# Side-chain changes in a minibinder against a Mollicutes transcriptional repressor

The site on this transcriptional repressor from a Mollicutes bacterium posed a problem of mixed chemistry. Leucines and tyrosines lay among charged and polar groups on helices and loops, so a binder had to cover nonpolar surface without leaving polar atoms short of partners.

Target sequence: MKYSKQRELILNYVLNSHEHPTADMVYKAVQKDMPNISLGTVYRNLNQLCESNLIRRIILPNKIDRFDKIYQEHCHLYCNNCEEIIDINKDLMLPISDKIKKLTNYEIISHNIVFIGICFECQKEKGR

Starting 63-residue minibinder: QSIEELFRRMVRLLNRVSAQDGKLFKAFQRKMERVRNIDDEEEQRRAIKAVLEEMIEALKAQQ

Co-folded model of the target and the binder:
Amino acid sequence: MKYSKQRELILNYVLNSHEHPTADMVYKAVQKDMPNISLGTVYRNLNQLCESNLIRRIILPNKIDRFDKIYQEHCHLYCNNCEEIIDINKDLMLPISDKIKKLTNYEIISHNIVFIGICFECQKEKGR
Amino acid sequence: QSIEELFRRMVRLLNRVSAQDGKLFKAFQRKMERVRNIDDEEEQRRAIKAVLEEMIEALKAQQ
């Protein structure tokens, strides 16, 4: 994969984000530094970074992908009603990669786990 | 430096290694996965710093 200033800027935005940015959010942020960048170029670079396991793609039921840092092993909860996403920290979950490695002898490169449910606030709306 | 900041730096360097040497990239990528799964914070911090030093030396060698 060739070095690109565009890819480095895109990577830095995702790594420094405190939220799970969409490609459009990345595009708007990077456009301030590179006004001529296209959304297509942003998508291509995000895909390359995901394929290289430098960032993680979060695939969601609403079909709007989000991008995330890979530095800690964690999972995501997605509310199927309000579409909010929260992180489940590794302290709350067993290391899934280690367990799978012990059971299968595979070297685990990455994983993408999203739990789909209904958040507490949306449950209250339905009388639960 | 926080663990998050150290990881951000490691990922940035790994991106630059990917442009220089695909074999080194794969080797450092495996090291990153190993250190990411270390549970003890102080052990993890030391391991990340060691990998960062290796990456920096590899990039200085220019090939």

All structures and effects on binding reported here came from computation, not experiment. Each candidate was made from, and compared with, the best design up to that point, called the reference. Changes always refer to binder residues.

## 1. V11→E/F25→I

In binder helix 1, V11 packed against target L11, L15 and L54, while F25 in helix 2 lay against target S52 and L54. The candidate was predicted to bind far more weakly and had no reliable pose. A carboxylate among leucines was probably costly, although the loss of the aromatic ring may also have contributed.

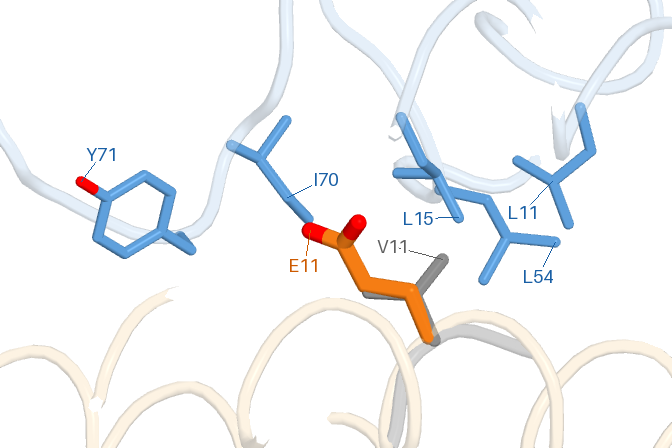
V11→E laid onto the earlier pose near target L11, L15 and L54, with the old side chain gray, the new one orange and target residues blue. In every panel, a dashed line is a polar contact in that particular model; the description keeps to bonds found in a majority of the models.

## 2. Q1→M

Q1, at the binder's N-terminus, made no lasting target contact. Computed binding was essentially unchanged. Methionine found no partner either, consistent with a position outside the interface.

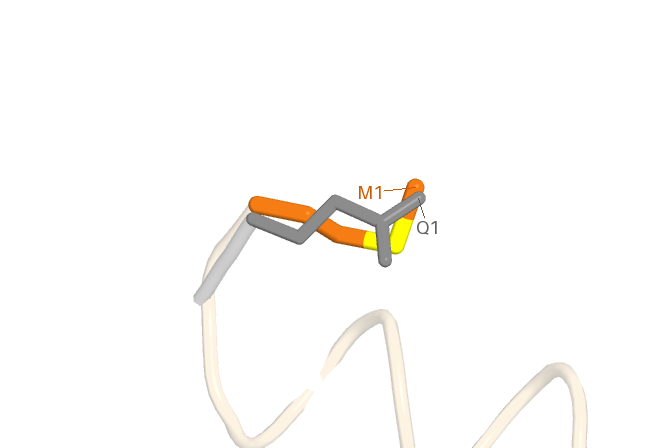
Q1→M, with no target residue close enough to be drawn.

## 3. F25→Y

This change added a hydroxyl to the ring that rested on target S52 and L54. Predicted affinity decreased sharply, and the binder could not be placed with confidence. The site may have lacked room or a hydrogen-bond partner for the hydroxyl.

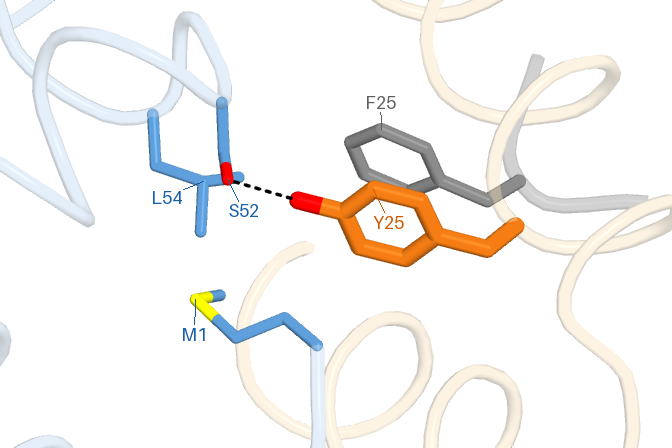
F25→Y with target M1, S52 and L54.

## 4. F7→Y

F7 in helix 1 packed against target Y71. With tyrosine there, computed binding went down. The new residue kept that contact, touched target I70 and hydrogen-bonded to its backbone, but binder E4 lost its salt bridge to target K69. The added bond may not have repaid the cost of taking the hydroxyl out of water.

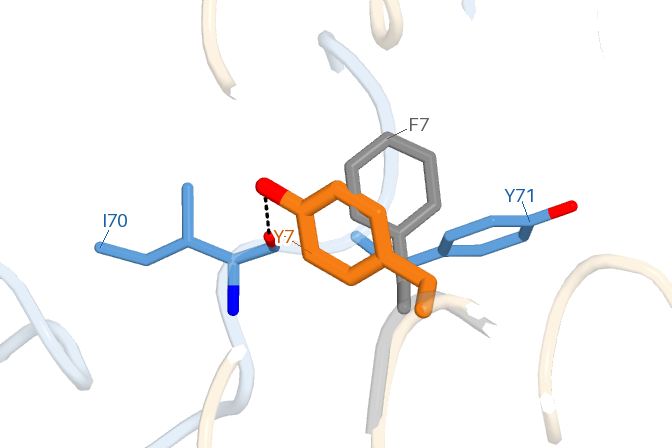
F7→Y with target I70 and Y71.

## 5. M32→S/I38→F

M32 in helix 2 touched target I70, whereas the loop residue I38 had no stable contact. The pair was predicted to be tolerated, without a gain. Serine lost I70 and phenylalanine only grazed target K90. Binder F7 and Q44 gained contacts with target Q72, and binder R36 with I70, perhaps offsetting that loss and a broken salt bridge from binder R16 to target E8.

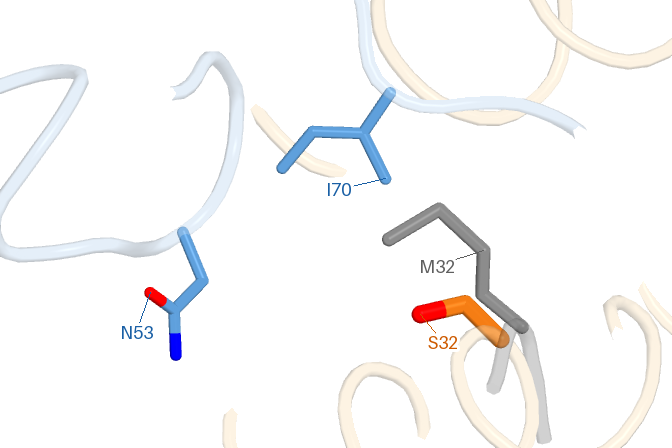
M32→S with target N53 and I70.

## 6. F25→Y/N37→Q

Tyrosine again replaced the phenylalanine on target S52 and L54, joined by a change at N37, a helix 2 residue with no persistent contact. The candidate was far inferior by the score and gave no dependable pose. F25→Y had done the same alone, so there was no need to implicate N37→Q.

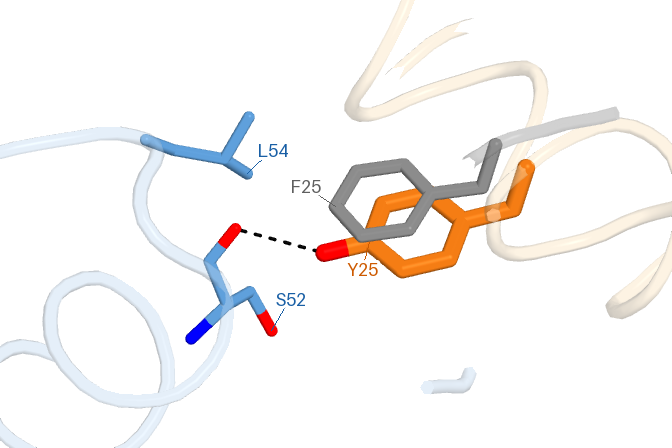
F25→Y with target S52 and L54.

## 7. R36→L

R36 in helix 2 hydrogen-bonded to the backbone of target I70 and packed on Y71, though it lay near the like charge of target R56. The leucine candidate was predicted to bind more weakly. It packed on I70 and Y71 but could not form the hydrogen bond, and the salt bridge from binder R16 to target E8 disappeared. These losses apparently outweighed any relief from repulsion.

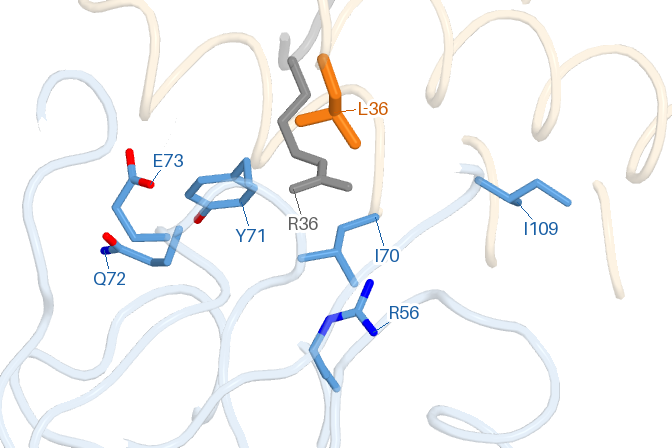
R36→L with target R56, I70 and Y71.

## 8. N15→P/S18→R

In helix 1, N15 hydrogen-bonded to target R7 and packed on L11 and L54, while S18 brushed target M1. Computed binding fell steeply, leaving no trustworthy pose. Proline could have disrupted the helix, and arginine could have been repelled by target R7, but the two effects were not separated.

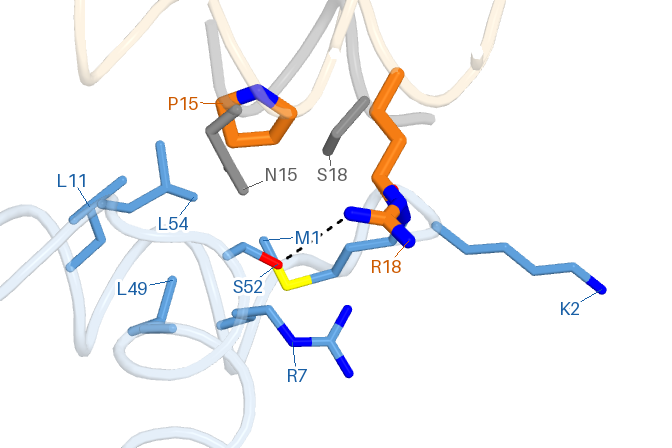
N15→P/S18→R with target M1, R7, L11 and L54.

## 9. E33→R

This change reversed the charge of E33, a helix 2 residue without a steady target partner. Predicted affinity increased, and the candidate became the reference. Arginine also lacked a steady contact, while binder V11 gained target Y71 and binder E4 lost its salt bridge to K69. The contacts did not clearly explain the gain, although a positive charge may have better suited the nearby target E107.

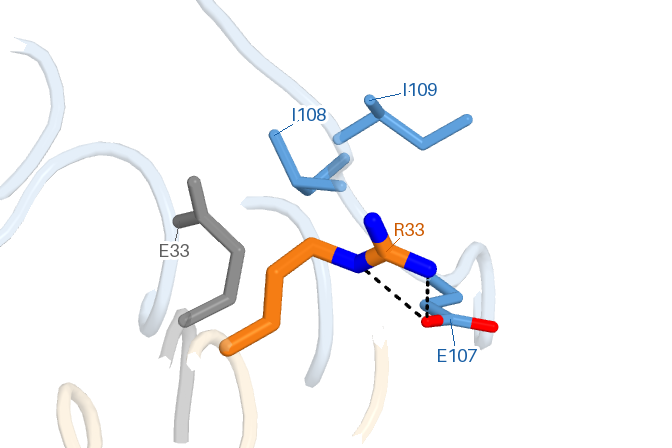
E33→R with target E107, I108 and I109.

## 10. A19→S

A19 in helix 1 sat against target K2 and Y3. Serine left computed binding about level, and the reference was kept. Both contacts remained, along with a hydrogen bond between the backbones of S19 and target M1. Either small side chain appeared to fit.

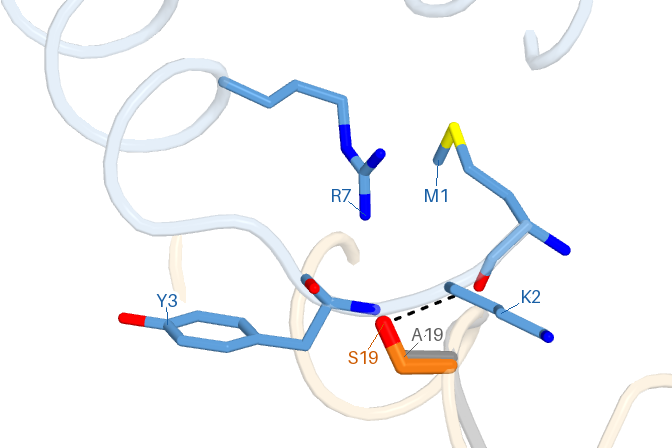
A19→S with target M1, K2 and Y3.

## 11. E4→D

E4 in helix 1 packed on target Y71 and hydrogen-bonded to Q72. Shortening it made no appreciable difference to predicted affinity. Aspartate hydrogen-bonded to both residues and still packed on Y71, suggesting that either acid could serve.

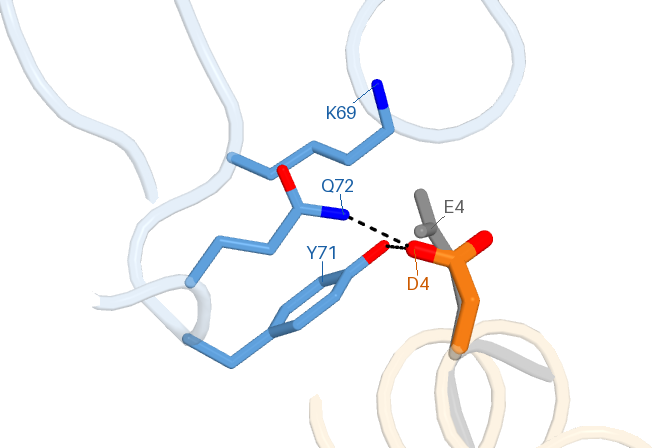
E4→D with target K69, Y71 and Q72.

## 12. S18→E/E41→P

S18 made only glancing contact with target M1 and R7, and E41 in helix 3 had no regular partner. Together the changes were predicted to be advantageous, and both were carried forward. E18 formed a salt bridge with target R7 and a hydrogen bond to S52, whereas P41 stayed off the target. The new polar contacts offered a plausible explanation, but neither change was tested alone.

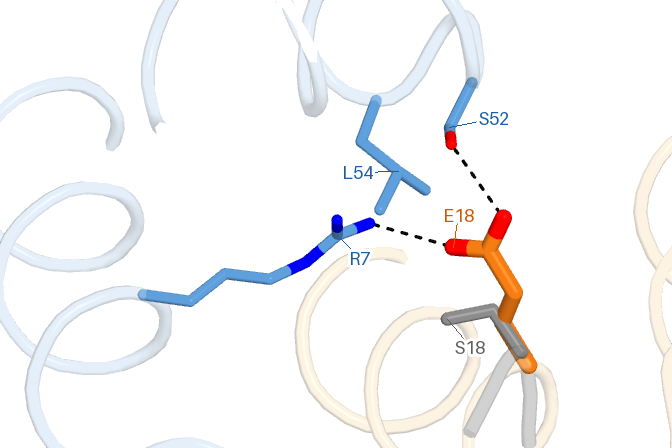
S18→E with target R7, S52 and L54.

## 13. Q29→Y

Q29 in helix 2 donated a hydrogen bond to the backbone of target S52. Tyrosine was predicted to be severely damaging, and no convincing pose emerged. The bulky, rigid ring probably could not reproduce the bond made by the flexible amide.

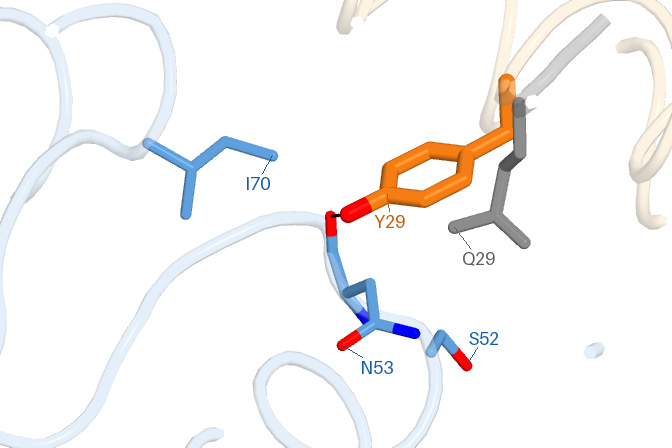
Q29→Y with target S52, N53 and I70.

## 14. R12→L

R12 in helix 1 only skimmed target L11, N12 and L15. The candidate was predicted to bind more tightly and became the new reference. Leucine packed against all three, probably extending the nonpolar patch around binder V11 better than a charged side chain could. Binder E4 also regained its salt bridge to target K69.

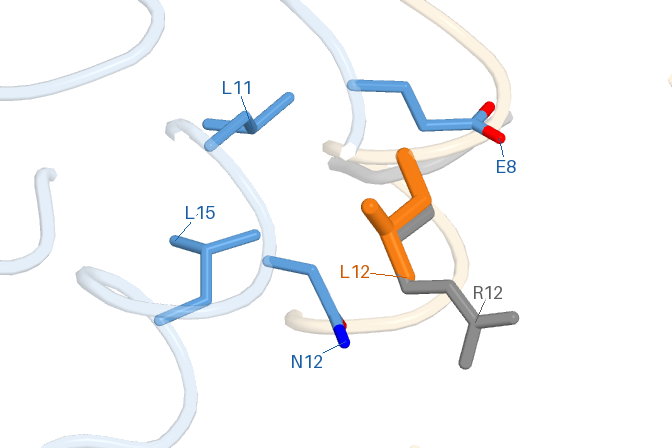
R12→L with target L11, N12 and L15.

## 15. F7→N/R8→H

F7 lay against target Y71, and its helix 1 neighbor R8 packed on target L15 and N16 and hydrogen-bonded to N16. Predicted affinity decreased. N7 still touched Y71, but H8 retained only L15. Reduced nonpolar surface, the lost hydrogen bond or both may have been responsible, despite a new salt bridge from binder D39 to target K90.

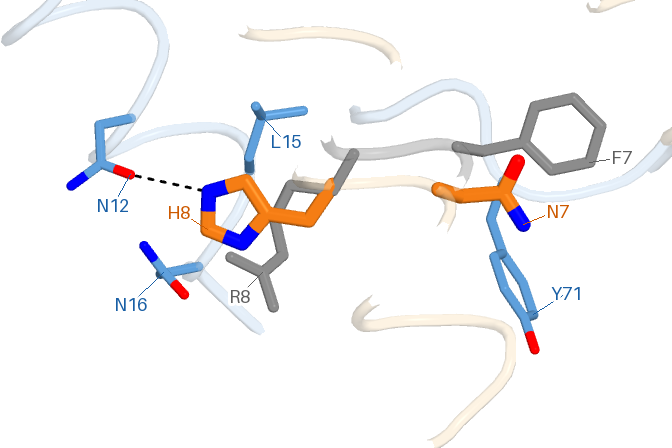
F7→N/R8→H with target N12, L15, N16 and Y71.

## 16. F25→V/Q29→Y

In the reference, F25 packed on target L54 and Q29 bonded to the backbone of target S52. Computed binding went down markedly. Valine lost contact with the target, and tyrosine rested on N53 without the hydrogen bond. Salt bridges from binder E18 to target R7 and binder R33 to target E107 also vanished. Because Q29→Y alone had caused a large predicted loss, the share due to valine was uncertain.

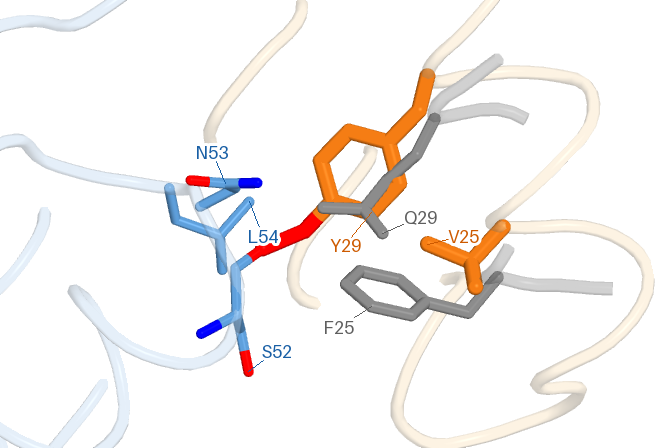
F25→V/Q29→Y with target S52, N53 and L54.

## 17. N15→L

Leucine replaced the asparagine that hydrogen-bonded to target R7 and touched L11 and L54. The candidate was neither superior nor inferior by the score. The new side chain packed on target Y3, R7, E8, L11 and L54, but R7 lost both that hydrogen bond and its salt bridge with binder E18. Wider packing seemingly balanced the polar losses.

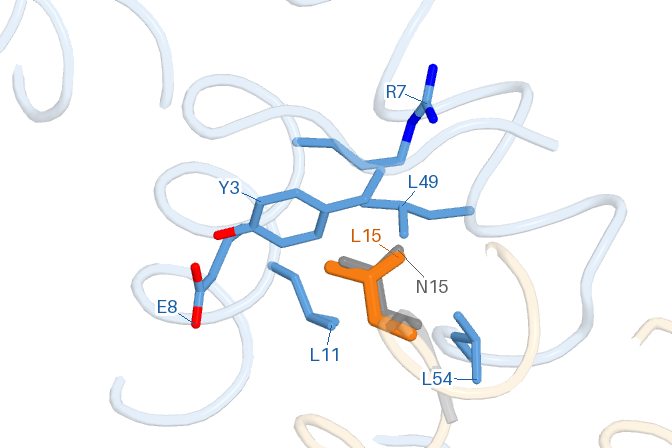
N15→L with target Y3, R7, E8, L11 and L54.

## 18. V11→I/N15→L

V11 contacted target L11, L15, L54 and Y71, and N15 bonded to target R7 beside L11 and L54. Predicted affinity stayed about the same. Isoleucine kept all four of valine's partners, while leucine again packed more widely as both polar links to R7 were lost. The extra bulk appeared to offer no net benefit.

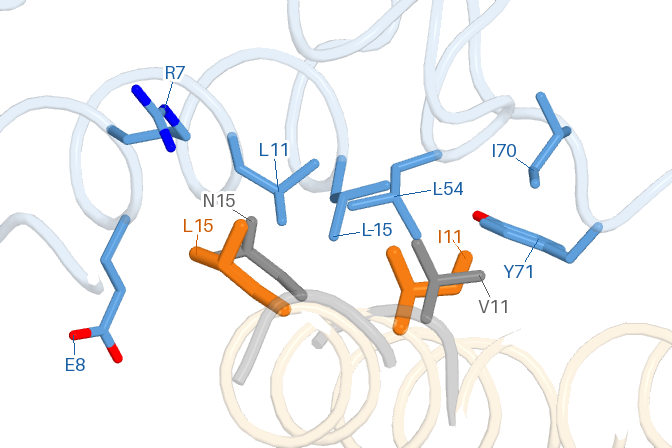
V11→I/N15→L with target R7, L11, L15, L54 and Y71.

## 19. V11→I

Here the valine among target L11, L15, L54 and Y71 was changed alone. Isoleucine was predicted to be tolerated but no better, and it was not adopted. It kept the three leucine contacts without Y71, suggesting that valine already filled the space adequately.

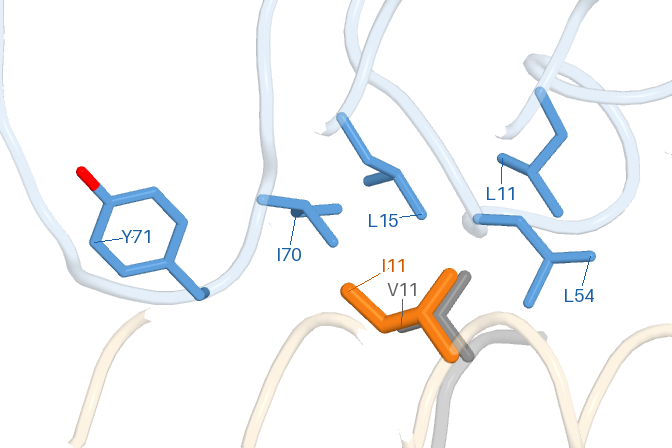
V11→I with target L11, L15, L54 and Y71.

## The best design and the demands of the site

Candidate 14, carrying R12→L/S18→E/E33→R/E41→P, was the best overall. It had a confidently modelled interface and was predicted to bind far more tightly than the starting design.

Final sequence: QSIEELFRRMVLLLNRVEAQDGKLFKAFQRKMRRVRNIDDPEEQRRAIKAVLEEMIEALKAQQ

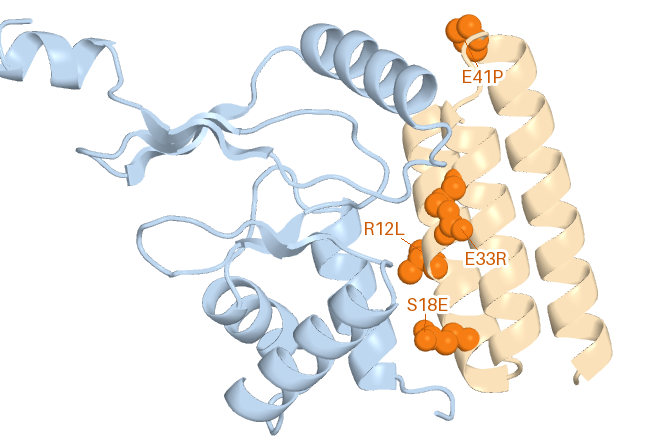
The final complex, with the target pale blue, the binder pale orange and side chains that differ from the start as orange spheres.

The predictions favored a nonpolar center over target L11, L15 and L54, with valine or isoleucine at binder position 11, leucine at 12 and phenylalanine at 25. Binder L14 also covered L54 but was never varied. Phenylalanine was preferred at position 7, against target Y71.

Around this center, the favored design placed polar side chains with specific partners. Binder Q29 reached the backbone of target S52, and R36 the backbones of I70 and I109. Binder R8 bonded to target N16, while E18 and R33 paired with target R7 and E107, although the contributions of R8 and E18 were not isolated. Position 4 accepted either acid, 15 asparagine or leucine, and 19 alanine or serine.

The predictions argued against tyrosine at 7, 25 or 29 and leucine at 36. Glutamate at 11, proline at 15, arginine at 18 and smaller side chains at 7, 8 or 25 were also suspect, though seen only in paired changes. Overall, they favored added packing beside the target's leucines and complementary charge at the rim, with the hydrogen bonds to the target's backbone left intact.